Engineer: The binder covers a patch of loops, with some helix and strand, on a redoxin domain-containing protein from Bacteroidota.

The target sequence is: MKRFRKYFLFLTIFFCIGTFPLVGQPAETIPDFTLFRQDKSLFTSKNLDTQKLLLFVFFDVTCEHCRHAIQQINKKYPDLNNTFIHLVTLDPPEEVNDFLSKYGKNLTGKKNVMLFFDLKNEFIIKFKPRKYPSIFLYTPQRKLILYDDNPENLPKFFEQIKARSK

The starting minibinder, 83 residues long, is: MELLEKTKNYKLFYDEKEGGVLTIRGRIFPIPVSNATKEEVREAFEELVEAFGGMDDEEFAENMTEEQKKEFIQKIVEVIKNR

Co-folded model of the target and the binder:
């Protein structure tokens, strides 16, 4: 411990200048990525819908704020036909399926909703969510409209989705 | 990616090729370490939990700035690499 602290302090001095303004910023454009479906088949950036708004929800099944976000999206689902909803998690499929059966019933079995697992850590590294939940709304051209990690701000997302309805 | 440790307030995920992710009360800390075994990562993490103390406290990491988060991640990486 003491020996480890000495090396840490020496290295930290070289890197504490704060030269990383991009650290922790959400991805302004959807990056190239690989995610996995429950059956472990791949979903990549090439598979994104090109006509719909693209919503990504990064969540954890034990997180109360994530439950609130999912419940709100579940309730609003009938109004989200112009949006493709990407549910992204690190949690095991069994726990996630149980969670969605309780709080996301309107989000299961829908053609514009898919569940993905970040098995290769690419969502975290490339989209740069800051905390659970992390909610990203993009245009069909893959440009960020909104990012927020507070479920109380979900009405702003619903307003943007409604404003962009045809 | 595999769940190595779990408590009420934190989870540690790790893969030997892709690295790790630590979450604390919903905050996300990517851990850019590769080539360490799962056992080495688990042991280093247990050492860090003892050293930091209070990682299960409700207020731990609540008010970290981005710079403090970066420093915390660097401490974790250093402990793992120095095993």
């Amino acid at each position: 411990m003491k020996r480890f602290r000495k090396y840490f302090l020496f290295l930290t001095i070289f890197f504490c200048i704060g030269t990383f303004p991009l650290v922790g910023q959400p991805a302004e454009t959807i990056p190239d990525f690989t995610l996995f479906r429950q059956d472990k088949s791949l979903f990549t950036s090439k598979n994104l819908d090109t006509q719909k708004l693209l919503l990504f929800v990064f969540f954890d099944v034990t997180c109360e704020h994530c439950r609130h976000a999912i419940q709100q999206i579940n309730k609003k689902y009938p109004d989200l036909n112009n949006t493709f909803i990407h549910l992204v998690t690190l949690d095991p499929p069994e726990e996630v399926n149980d969670f969605l059966s309780k709080y996301g019933k309107n989000l299961t079995g829908k053609k514009n909703v898919m569940l993905f697992f970040d098995l290769k850590n690419e969502f975290i590294i490339k989209f740069k969510p800051r905390k659970y939940p992390s909610i990203f709304l993009y245009t069909p051209q893959r440009k960020l409209i909104l990012y927020d990690d507070n479920p109380e701000n979900l009405p702003k997302f619903f307003e943007q989705i409604k404003a962009r309805s045809k | 990616m595999e769940l190595l440790e779990k408590t009420k307030n934190y989870k540690l995920f790790y893969d030997e090729k892709e690295g790790g992710v630590l979450t604390i009360r919903g905050r996300i800390f990517p851990i850019p370490v590769s080539n360490a075994t799962k056992e080495e990562v688990r042991e280093a993490f247990e050492e860090l939990v003892e050293a930091f103390g209070g990682m299960d406290d409700e207020e731990f990491a609540e008010n970290m700035t981005e710079e403090q988060k970066k420093e915390f991640i660097q401490k974790i990486v250093e402990v793992i690499k120095n095993r």

How do they meet?

Analyst: The structures and binding outcomes here are all computed predictions, not measurements. Binder Ile28 nestles among target Phe58, Ile124 and Pro129 through Tyr132, while binder Lys11 pairs with target Asp60 and Asp91. Each design builds on the best so far, the reference, initially this starting sequence.

Engineer: Following V21S, E67L and N82L, how does the binder compare with the reference?

Analyst: It is predicted to bind far worse. Binder Val21, in the third strand, rests against target Leu90 and Ile124, while the other two positions, in the third helix, make no steady contact. No reliable pose emerges. Serine may offer too little nonpolar surface, though its effect isn't isolated.

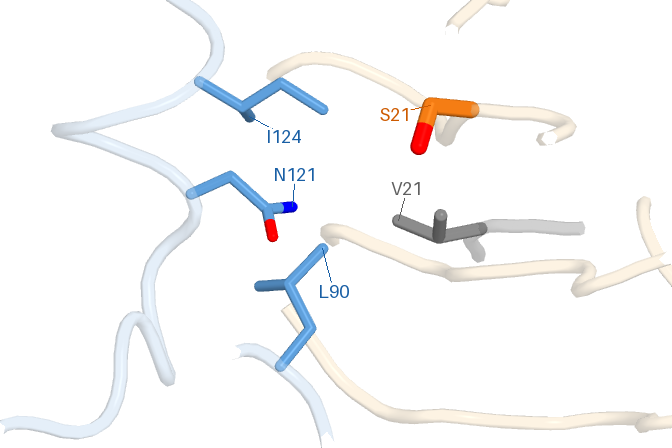
V21S near target Leu90, Asn121 and Ile124, with the old side chain gray, the new one orange and target residues blue. Throughout, dashed lines are the polar contacts of just the one model drawn; the text counts only contacts that most of the models share.

Engineer: Are K11L, E18W and E67H predicted to strengthen or weaken binding?

Analyst: To weaken it greatly, leaving the binder's placement uncertain. Leucine cannot replace the salt bridges of binder Lys11, in the second strand. Tryptophan also puts a bulky ring where binder Glu18 meets target Lys120. Either could hurt.

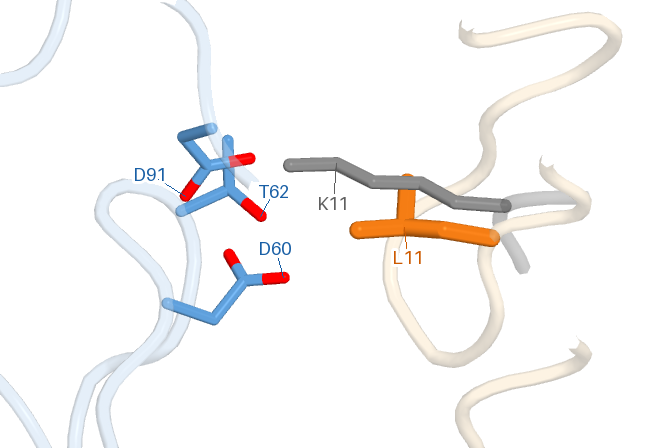
K11L overlaid on the reference pose, beside target Asp60, Thr62 and Asp91.

Engineer: I'm worried E5I and F13Y might wreck binding. Should I be?

Analyst: Yes, binding is predicted to worsen. Binder Phe13 lies against target Leu90, and tyrosine adds a hydroxyl to that ring. Binder Glu5, in the first strand, has no stable target partner. Without a dependable pose, the contacts can't tell us which change is responsible.

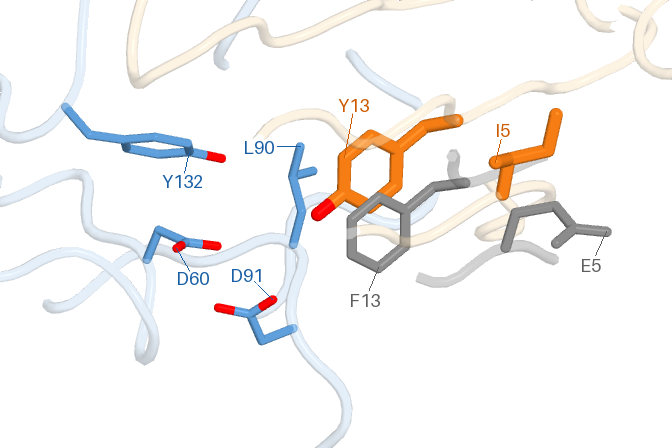
F13Y and E5I, with target Asp60, Leu90, Asp91 and Tyr132.

Engineer: How does a design with K11H and V79F compare?

Analyst: Its predicted binding is much worse, with no convincing pose. Histidine is shorter than lysine and mostly neutral, so it probably serves the two target aspartates poorly. Binder Val79 makes no steady contact, but a larger ring there could disturb the third helix's packing.

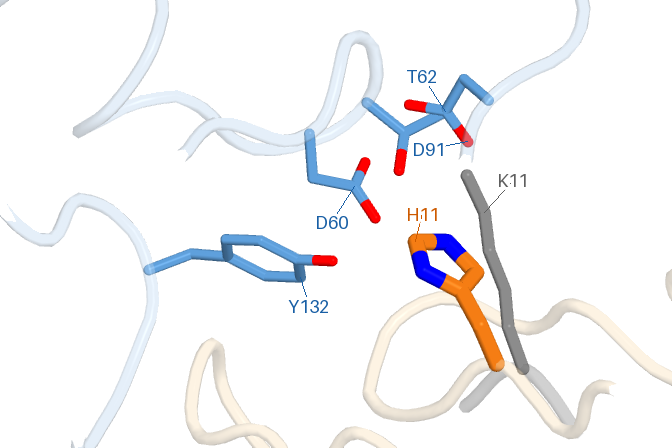
K11H overlaid on the reference pose, with target Asp60, Thr62, Asp91 and Tyr132.

Engineer: Should P30F with V79L strengthen or weaken binding?

Analyst: The prediction is a large weakening. Binder Pro30, in the fourth strand, sits against target Ile124. Phenylalanine is also nonpolar but may be too big for that spot. This is tentative, since the new pose is unresolved and binder Val79 changes too.

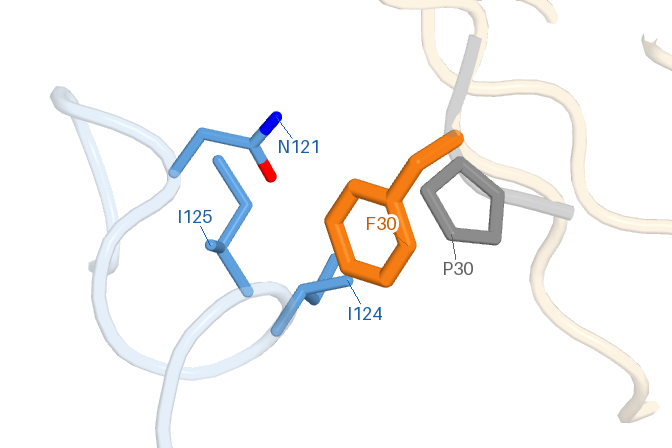
P30F overlaid on the reference pose, near target Asn121, Ile124 and Ile125.

Engineer: Should I worry about K75I and E78R?

Analyst: Yes, predicted binding falls sharply, and the binder finds no clear placement. These changes remove one charge and reverse another on its third helix. Neither original residue steadily touches the target, so the contacts don't explain the loss.

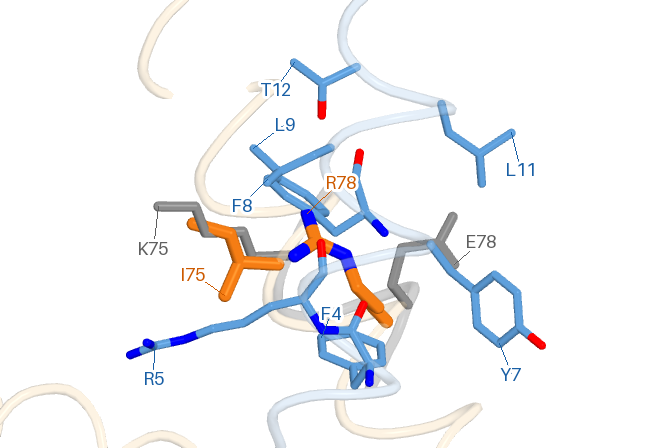
E78R and K75I overlaid on the reference pose, with target residues including Phe4, Tyr7 and Phe8.

Engineer: Following G20S and K75F, how does the binder fare?

Analyst: It is expected to bind worse, so the starting sequence remains the reference. Binder Gly20, in the third strand, only grazes target Asn121, and Lys75 has no lasting contact. Serine might crowd that spot or restrict the backbone, but there is no trustworthy pose to check.

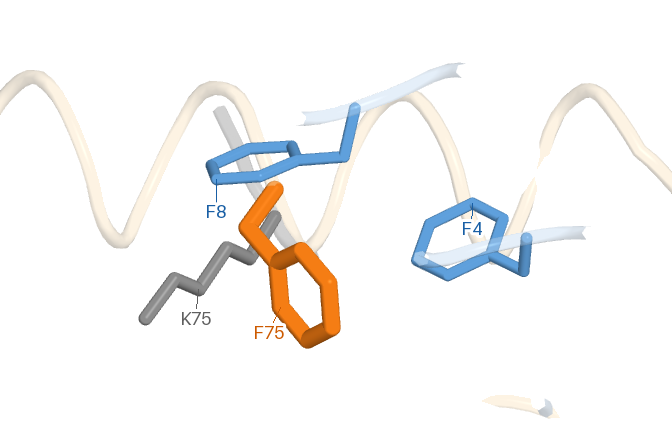
K75F overlaid on the reference pose, with target Phe4 and Phe8.

Engineer: Are D15F, E18N and V21T predicted to strengthen or weaken binding?

Analyst: To strengthen it greatly, and this becomes the reference. Binder Asp15 has no steady partner, whereas Phe15 lies across target Leu90, Leu119, Lys120 and Asn121. Binder Asn18 keeps the contact with target Lys120 and hydrogen-bonds to that residue's backbone, while its own backbone bonds to target Asn121. Binder Thr21 gives up target Leu90, keeps Ile124 and hydrogen-bonds to Asn121.

The pose shifts as well. Binder Gly20 gains a backbone hydrogen bond to target Asn121, binder Met1 trades target Asn121 for Leu90, and binder Thr23 leaves target Tyr132. Covering the leucines while satisfying nearby polar groups plausibly explains the gain, but no single change can take the credit.

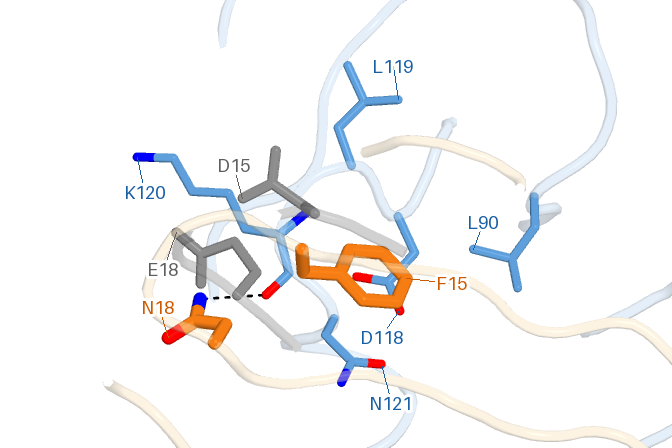
E18N and D15F, with target Leu90 and Asp118 through Asn121.

Engineer: Could F13Y with K69Q wreck that binding?

Analyst: No, the pair is predicted to enhance it, and both carry forward. Binder Tyr13 meets target Leu90 as phenylalanine does, and position 69 in the third helix has no steady contact either way. The pose shifts, but these contacts don't explain the gain. Since F13Y also appears in a losing design, its surroundings or companion change seem to matter.

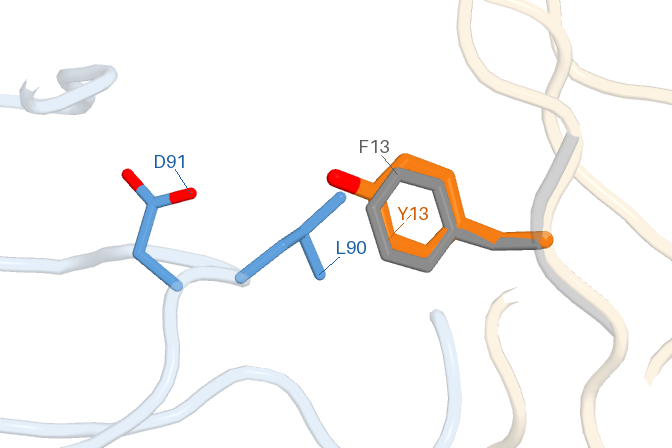
F13Y near target Leu90 and Asp91, with the earlier binder overlaid on the new pose.

Engineer: After K11Y and Y13L, how does binding compare with the reference?

Analyst: It is computed to be far worse, without a credible pose. Tyrosine at binder position 11 offers no positive charge to target Asp60 and Asp91, and leucine at 13 removes the ring against target Leu90. Three different replacements of Lys11 now accompany large losses, suggesting its charge matters, although none comes alone.

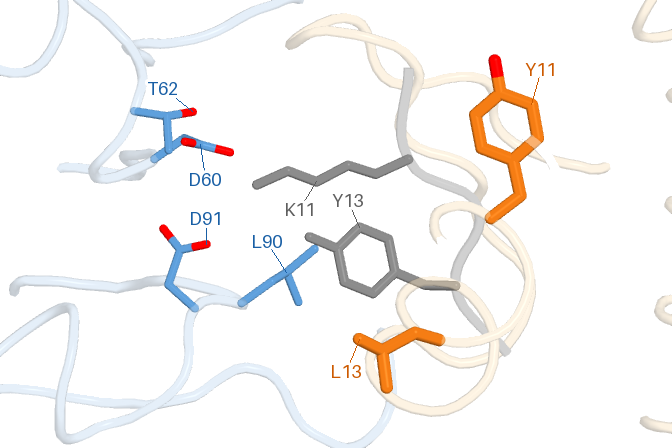
K11Y and Y13L overlaid on the reference pose, with target Asp60, Thr62, Leu90 and Asp91.

Engineer: Do F52A and M55I strengthen or weaken binding?

Analyst: Neither; predicted binding stays about the same, and they aren't kept. Binder position 52, in the first helix, and 55, in a loop, make no steady target contact before or after. That may be why even losing a large ring matters little.

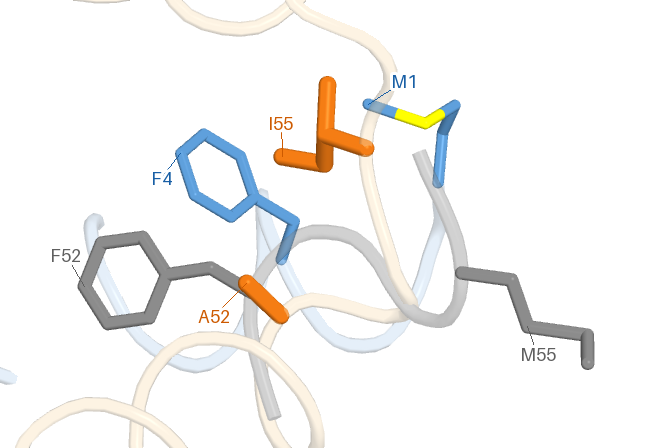
F52A and M55I with target Met1 and Phe4, the earlier binder overlaid on the new pose.

Engineer: I'm worried about P32L and I73V. Should I be?

Analyst: No, predicted binding improves, and both join the reference. Binder Pro32, in a loop, has no stable partner, but Leu32 reaches target Ile125 as the pose shifts. Leucine plausibly extends the nonpolar contact along that target helix. Binder position 73 makes no steady contact either way, though it could contribute indirectly.

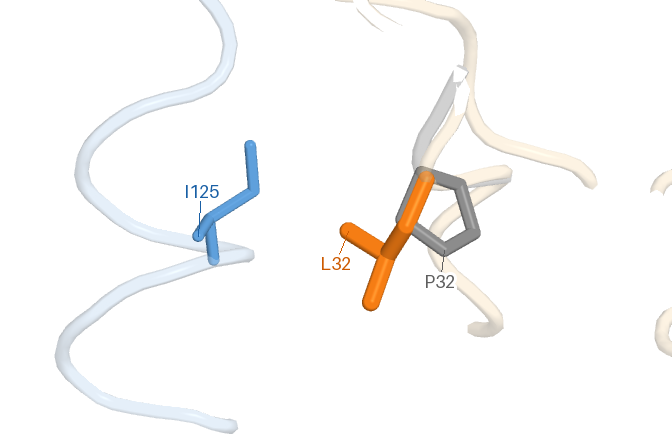
P32L beside target Ile125, with the earlier binder overlaid on the new pose.

Engineer: Where do G20N and K75M leave the binder?

Analyst: Far behind the reference in predicted binding, with no well-defined pose. The backbone of binder Gly20 hydrogen-bonds to target Asn121, and adding a side chain may disrupt that close approach. This fits G20S too, but both designs also replace binder Lys75, so the cause remains uncertain.

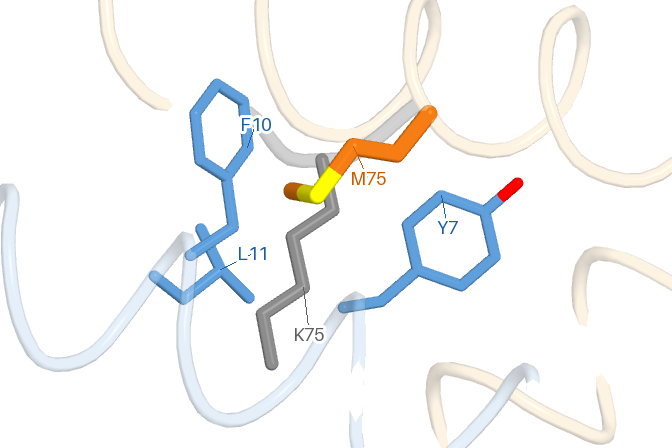
K75M, with target Tyr7, Phe10 and Leu11.

Engineer: Are S34E, E47L and I80L expected to strengthen or weaken binding?

Analyst: Neither; modeled binding is comparable, so the reference stands. These binder positions lie in a loop, the first helix and the third helix. None engages the target steadily before or after, which probably explains the tolerance.

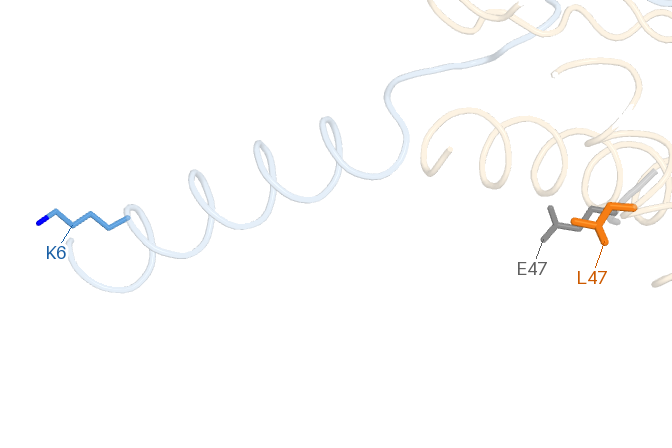
E47L, with target Lys6.

Engineer: Is there reason to worry about I28V and P30T?

Analyst: Yes, binding is predicted to worsen. Binder Val28 keeps the backbone hydrogen bond to target Arg130 and still touches Ile124, Arg130 and Lys131, but loses Phe58, Pro129 and Tyr132. Binder Thr30 only brushes target Ile124 and Ile125. Elsewhere, binder Asn18 gains contact with target Ile125, while Gly20 loses its bond to target Asn121. The shorter valine and more polar threonine probably loosen the fourth strand's fit.

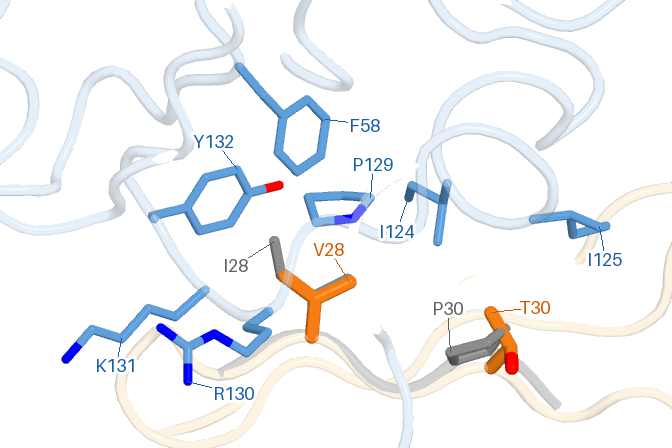
I28V and P30T, with target Phe58, Ile124, Ile125 and Pro129 through Tyr132.

Engineer: Which design comes out best overall?

Analyst: The one carrying F13Y, D15F, E18N, V21T, P32L, K69Q and I73V. It is predicted to bind far better than the start, with a confidently modeled interface.

Its sequence is: MELLEKTKNYKLYYFEKNGGTLTIRGRIFPILVSNATKEEVREAFEELVEAFGGMDDEEFAENMTEEQQKEFVQKIVEVIKNR

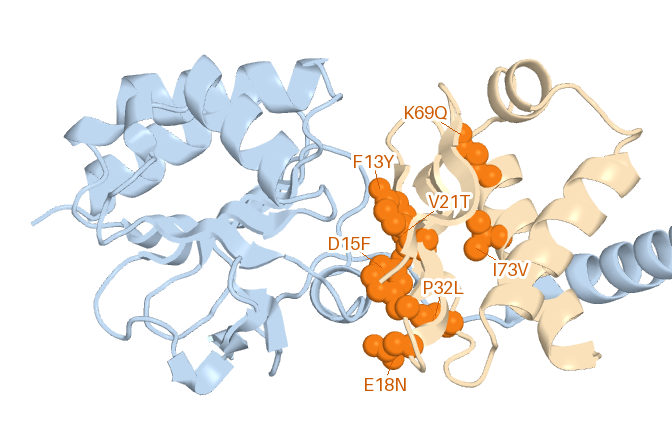
The final complex, with the target pale blue, the binder pale orange and side chains that differ from the start as orange spheres.

Engineer: So what does this target want from a binder?

Analyst: The predictions favor lysine at binder position 11, facing target Asp60 and Asp91, and aromatic rings at 13 and 15 over the patch around target Leu90. They favor binder Asn18, Gly20 and Thr21 for hydrogen bonds around target Lys120 and Asn121. Binder Gly26 and Ile28 pair with the backbone of target Tyr132 and Arg130, with isoleucine long enough to reach target Phe58. Compact Pro30 and nonpolar Leu32 on the binder cover target Ile124 and Ile125.

Because the changes come in groups, the cautions are inferences: avoid removing the charge at binder position 11, adding a side chain at 20, shrinking 21 to serine, shortening 28, or putting a bulky or polar residue at 30.